The surface this nanobody covers on its target, a minor capsid protein from Eubacteriales, is an exposed face of β-strands bordered by loops. It mixes hydrophobic side chains with open stretches of backbone that can form hydrogen bonds.

Target sequence: MSILQALQDFLEGYEGMELRPLGEILTDLTRAAPPSYSLAPAGGGTATQDVVGNRYYPSRYHFFALECAGDEADRAENYDFLESLASWLEDQEDQGNYPELPGRYSVEGIAVQYATLYDISQNGAGLYQVQIELTIKKEVVPNG

Starting nanobody: EVQLVESGGGLVQAGGSLRLSCVASGITIESRLMAWYRQPPGNERDWVATILYDHKIYADSVKGRFTVSRDNAKNTLYLQMNSLEPEDTATYYCWDQASEIWGQGTLVTVSS

Predicted starting complex, target first:
Amino acid sequence: MSILQALQDFLEGYEGMELRPLGEILTDLTRAAPPSYSLAPAGGGTATQDVVGNRYYPSRYHFFALECAGDEADRAENYDFLESLASWLEDQEDQGNYPELPGRYSVEGIAVQYATLYDISQNGAGLYQVQIELTIKKEVVPNG
Amino acid sequence: EVQLVESGGGLVQAGGSLRLSCVASGITIESRLMAWYRQPPGNERDWVATILYDHKIYADSVKGRFTVSRDNAKNTLYLQMNSLEPEDTATYYCWDQASEIWGQGTLVTVSS
């Protein structure tokens, strides 16, 4: 199981959220159409190491929402949803609830950055982005 | 089987331009979220640009210099890289979100 898949499974625990690859969507997106959510890698960073040799890696992801964003009420609703998702992620961090990883790897932290309206297409669809950073611990192999 | 094959990398002097191509097979790219990433030597793979329909978004470090586009008739994703800097030296990869498939990469080296 990849870290991306583990984060996707974890996010699907939020109020019945379903993550799907953003594929074909209606070019004339309407308020009646359900929003589409997805996840993409955003990059890694410099590992740190503790005194016993465990390594800690940042692993960043973009959460995307494709939604109707044609007027101020739509945009306000979209921001309310993304803010609620960010709050839920912060609650998970506070409770120590993390995506599960196999082997010597574990998630030790979740950080979230604010939601951003990234672009509005001419048909009124908006692409929103939230950045999620996981802190991944790789445990040192004990001496034999 | 989905395959993505990047090409167009090479050695270029600072200030120069290159266009990378990513030819897809096993999928039709037209309405898919696709992206370019790069991995500088000795570093982790980092996001560069994403395309979805008419949405094109860029990492801050490349905004204004790089352009992502696609040619649906050729089933090919492009990355036009202008005003190249030595810091742009990396292996560049294309990525298809729906299949989660990466290309094999194409090396870009920018000399000072």

Residues are numbered sequentially along each chain, without an antibody numbering scheme. All structures and binding effects described here come from computation, and none from experiment.

At the start, binder L33 in CDR1 and Q97 in CDR3 hydrogen-bond to the backbone of target L22. CDR2 lies against target L22, I25, F64, L127 and the strand from Y118 to S121. The binder's framework residues Y37, W47 and W102 join W95 of CDR3 in covering target A40 to A42. Each mutant is built on the running best and compared with it.

The first mutant pairs S31N in CDR1 with Y58V in CDR2, and is superior by the score. S31 only grazes the target's L22–E24 loop, and N31 makes no lasting contact. Position 58 just brushes target Y118 with either side chain. Elsewhere, binder Y53 and D54 let go of target I25 and S121, so the contacts do not explain the gain. Both mutations enter the running best.

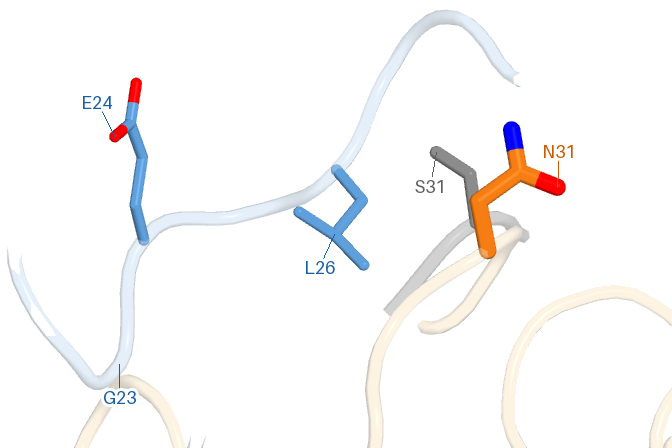
S31N near target G23, E24 and L26, with the old side chain in gray, the new one in orange and target residues in blue. Dashes in these pictures mark polar contacts in a single prediction; the text goes by what most predictions agree on, which may be fewer bonds.

H55I in CDR2 with Q97N in CDR3 is far inferior by the score. Isoleucine still rests on target D119, S121 and L127, but cannot keep histidine's hydrogen bond to D119. The shorter amide at 97 bonds to target S38 and the L22 backbone instead of the L39 backbone. Either change could be responsible, and neither is kept.

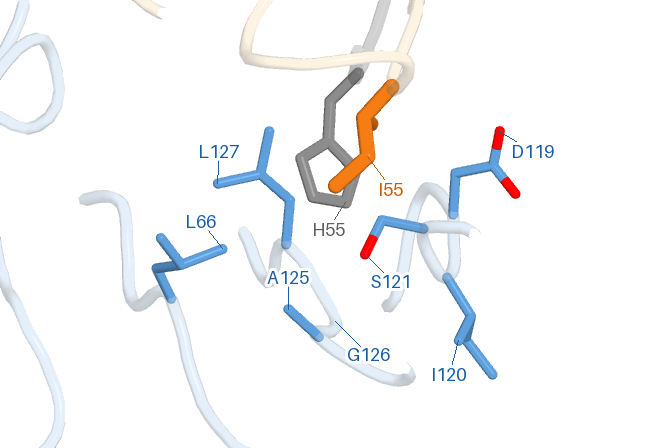
H55I among target L66, D119, I120, S121 and L127.

L52Y, alone in CDR2, also proves far inferior. Leucine is only marginally in touch with target L66 and L127, whereas tyrosine lies against L66 and hydrogen-bonds to target S36. Binder Q97, however, loses its bond to the target L39 backbone. The large ring probably wins its contacts by displacing the binder.

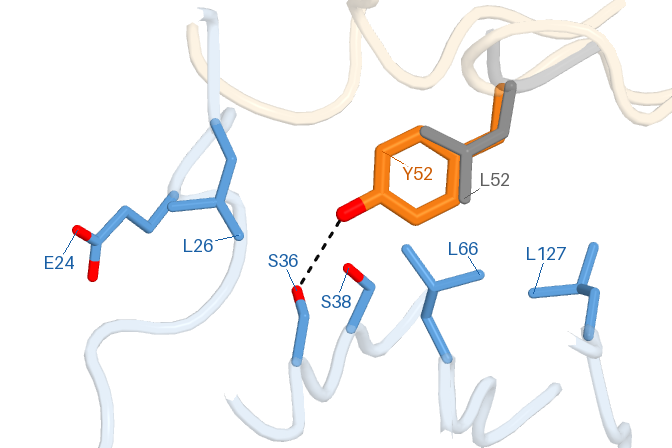
L52Y near target S36, S38, L66 and L127.

At the same position, L52V is superior by the score and joins the running best. Valine settles against target L22 and L127. Binder N31 now meets target G23, and binder L33 recovers its backbone hydrogen bond with target L22. A compact hydrophobic side chain seems to let the neighboring CDR1 sit closer.

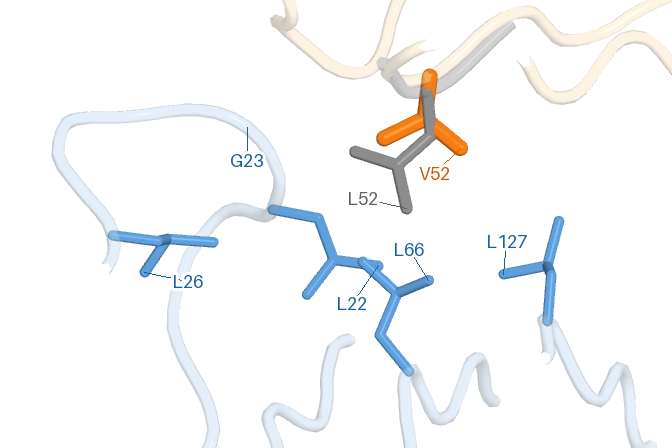
L52V beside target L22, G23, L66 and L127.

Combining L33S in CDR1 with Q97M in CDR3 gives a far inferior mutant. L33 pairs its backbone with target L22 and nestles against L22 and F64, while serine reaches only target L26. Methionine touches target L22, L26 and F64, but lacks the amide with which Q97 bonds to S38 and the L22 and L39 backbones. The added hydrophobic contact apparently cannot repay these losses.

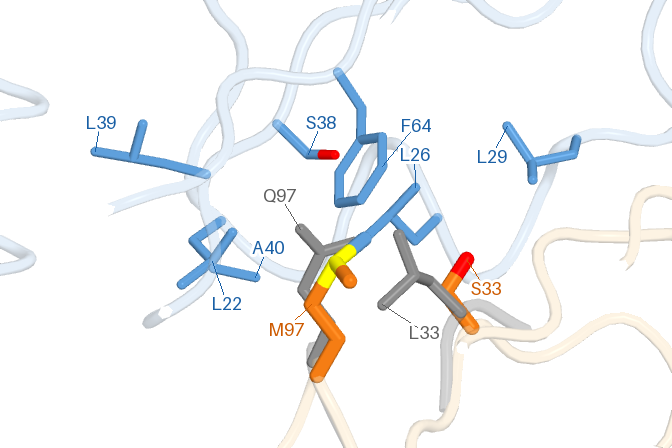
Q97M and L33S with target L22, L26, S38, L39 and F64.

The CDR1 pair R32Q and L33V is far inferior by the score. Neutral glutamine gives up arginine's salt bridge to target E24, and the shorter valine retains none of leucine's contacts with target L22 and F64. Two neighboring attachments vanish together, so their costs cannot be separated.

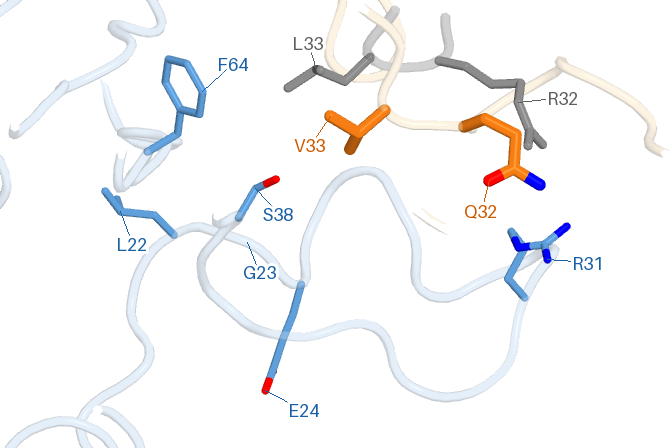
L33V and R32Q near target L22, G23, E24 and F64.

With E30R and L33T, both in CDR1, the mutant falls far below the running best. The mutations reverse a charge that lies just at the edge of target G23 and replace the leucine on target L22 and F64 with a small polar residue. No reliable binding arrangement is predicted, so there are no new contacts to interpret.

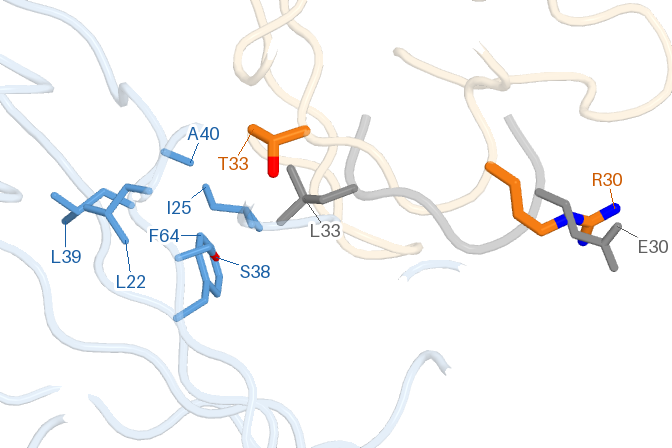
L33T and E30R with target L22, I25, S38 and F64.

N31S, H55L and Q97N, one in each CDR, are together far inferior. Serine loses the contact with target G23, and leucine stays against target D119 without a hydrogen bond. N97 keeps the bonds to target S38 and L39 but misses P21 and L22. Binder L33 and V52 also leave target L22, which suggests that the grip on this loop has loosened.

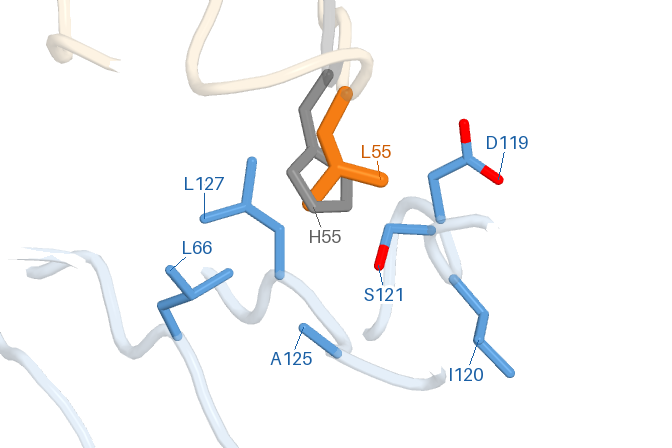
H55L against target D119, I120, S121 and L127.

A mutant carrying L33Y in CDR1 and Y53R and D54E in CDR2 is far inferior by the score, and its placement on the target is uncertain. Beforehand, L33 covers target L22 and F64, Y53 meets target G23 and L66, and D54 skims target S121 and Q122. Crowding at 33 is plausible, but no single mutation can be blamed.

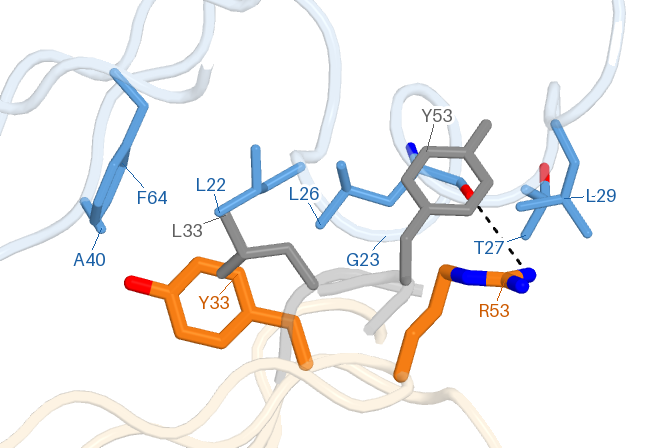
Y53R and L33Y near target L22, G23, L26, L29 and F64.

V52R and H55R in CDR2, with W95V in CDR3, likewise yield a far inferior mutant with no dependable docking. Long, charged arginines replace two residues that lie on the hydrophobic target L127, and valine removes the broad ring that covers target A40 and P41. Any of these could upset the fit.

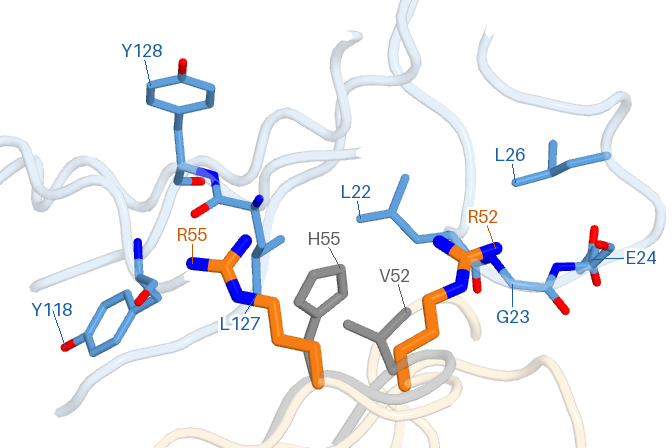
H55R and V52R, with the mutant laid onto the earlier design's pose, near target L22, Y118 and L127.

H55L by itself is about level with the running best, which stays unchanged. Leucine loses the hydrogen bond to target D119 and the contact with L66, but lies against D119, I120, S121 and L127. That bond therefore looks dispensable. The result also points to N31S, Q97N or the combination as the trouble in the earlier mutant containing H55L.

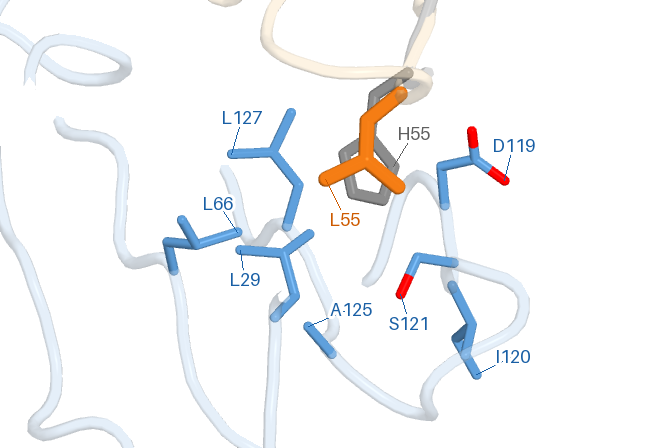
H55L with target L66, D119, I120, S121 and L127.

E30Y in CDR1 is far inferior by the score. Glutamate hardly reaches target G23, and tyrosine finds no stable partner. Yet binder L33 loses its backbone bond with target L22, and binder A98 leaves target E24. The effect seems indirect, perhaps through the shape of CDR1 or the loss of its negative charge.

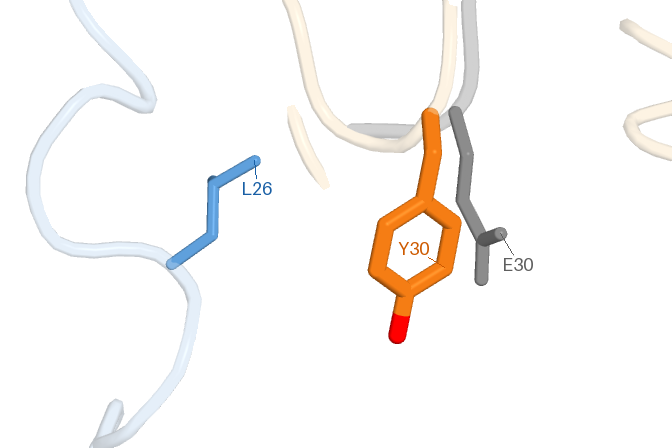
E30Y near target L26.

I57P in CDR2, together with A98G and E100R in CDR3, is superior by the score. Proline keeps the contact with target Y118 and trades F64 for L127, while neighboring binder K56 gains a backbone hydrogen bond to Y118. Glycine largely withdraws from target P21 and E24. Where E100 has no steady partner, the long arginine reaches a target helix, lying on L4 and hydrogen-bonding to Q5 and Q8. The wider footprint may explain the gain, though no mutation is tested alone. All three enter the running best.

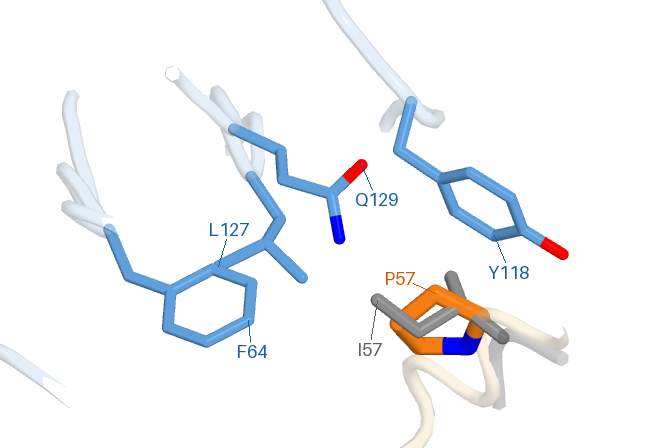
I57P with target F64, Y118, L127 and Q129.

The mutant with R32N in CDR1 and K56W in CDR2 is inferior. Tryptophan preserves the bond to target Y118, as a backbone interaction allows, but asparagine loses the salt bridge to target E24. Binder N31 and L33 also come away from target G23 and L22. New contacts, from binder T50 to target F64 and binder Y53 to target N123, evidently do not compensate.

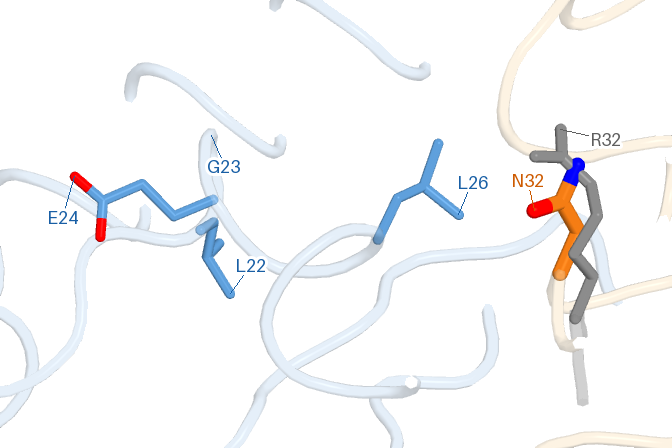
R32N beside target L22, G23, E24 and L26.

R32Y on its own is also inferior by the score. The salt bridge to target E24 disappears, and binder N31 and L33 again release target G23 and L22, despite some added contacts elsewhere. This single mutation suggests that the arginine's charge pairing helps hold the rest of CDR1 against the target loop.

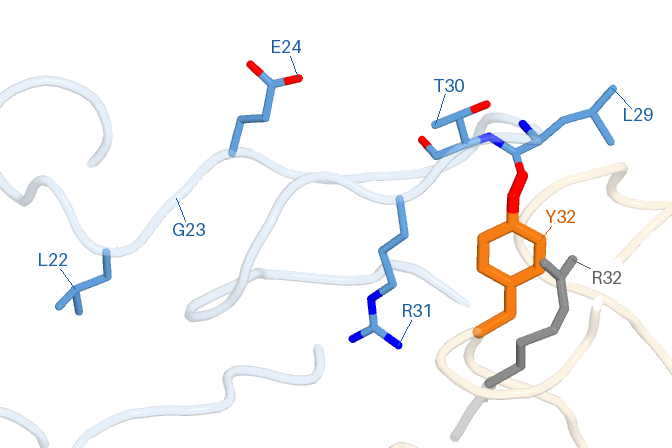
R32Y near target L22, G23, E24 and L29.

N31T in CDR1 with H55N and P57Y in CDR2 comes out far inferior. These mutations alter the residues touching target G23, D119 and Y118, respectively, and put a bulky ring in place of a rigid proline. The mutant has no trustworthy modelled position, so the cause stays unresolved.

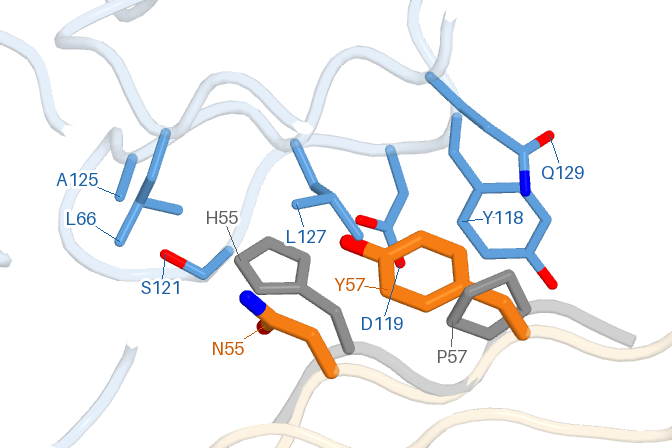
H55N and P57Y, with the mutant laid onto the earlier design's pose, near target Y118, D119, S121 and L127.

H55Y alone is comparable by the score and is not kept. Tyrosine exchanges the hydrogen bond to target D119 for one to the target A125 backbone, and lies against L66, Y118, D119 and L127. Binder V52 and P57 lose touch with target L127, so gains and losses may roughly cancel.

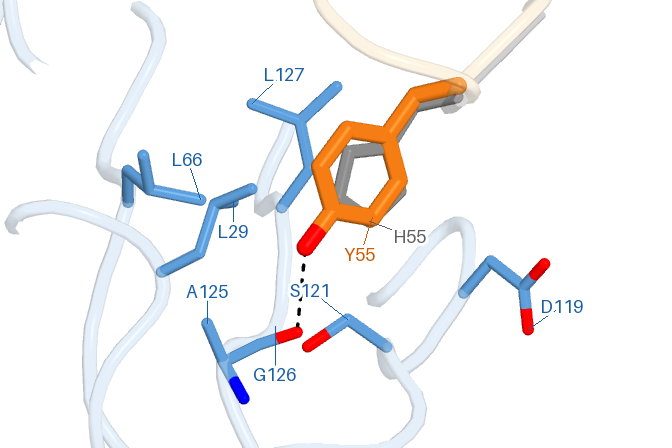
H55Y among target L66, D119, A125 and L127.

Y53H and H55I in CDR2, with R100H in CDR3, make a far inferior mutant. Y53 touches target G23, D28, L29 and L66 and hydrogen-bonds to D28 and the I25 backbone, whereas the smaller histidine meets only target T27. I55 loses the bond to target D119, and H100 keeps target L4 but not Q5 or Q8. Binder residues 31 to 33 lose bonds or contacts with the target loop too, so the damage is widespread and hard to assign.

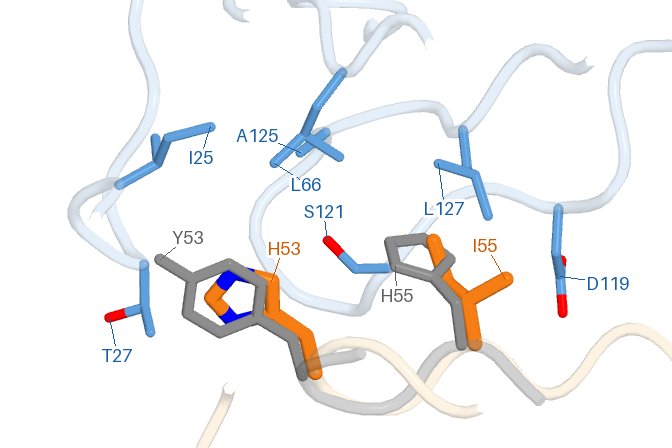
H55I and Y53H near target I25, T27, L66, D119 and L127.

The best design overall carries S31N, L52V, I57P, Y58V, A98G and E100R. It is far superior to the start by the score, and its interface is predicted with confidence.

Final nanobody: EVQLVESGGGLVQAGGSLRLSCVASGITIENRLMAWYRQPPGNERDWVATIVYDHKPVADSVKGRFTVSRDNAKNTLYLQMNSLEPEDTATYYCWDQGSRIWGQGTLVTVSS

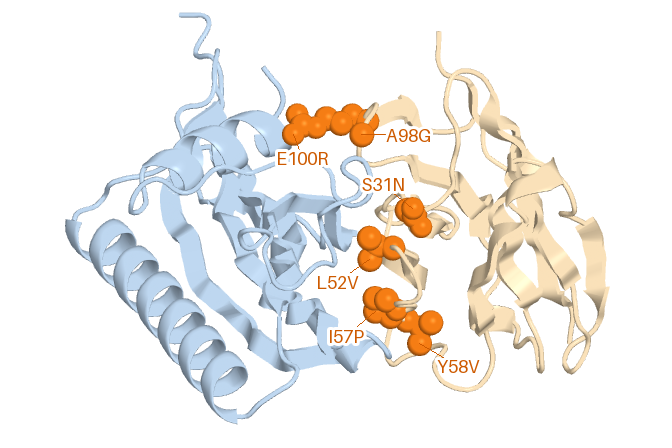
The whole final complex, with the target in pale blue, the binder in pale orange and the side chains that differ from the start as orange spheres.

The predictions favor, above all, a close fit to the target loop from P21 to E24. On the binder, that means arginine at 32 for target E24, leucine at 33 for target L22 and F64, and glutamine at 97 to bond with target L22, S38 and L39. Replacements at 33 and 97 all fare badly, although always alongside other mutations. Position 52 does best with a compact hydrophobic valine. Binder Y37, W47, W95 and W102 supply aromatic cover for target A40 to A42, and binder Y53 spans target G23 to L29.

At the edges, the predictions favor the combination of proline at 57 against target Y118, glycine at 98, and arginine at 100 reaching the target helix. Position 55 is more forgiving, with histidine, leucine and tyrosine performing similarly. The changes to avoid are bulk at 52, loss of the positive charge at 32, and replacement of binder E30, which seems to matter despite making little contact. New contacts are seldom expected to improve binding if they loosen the hold around target L22.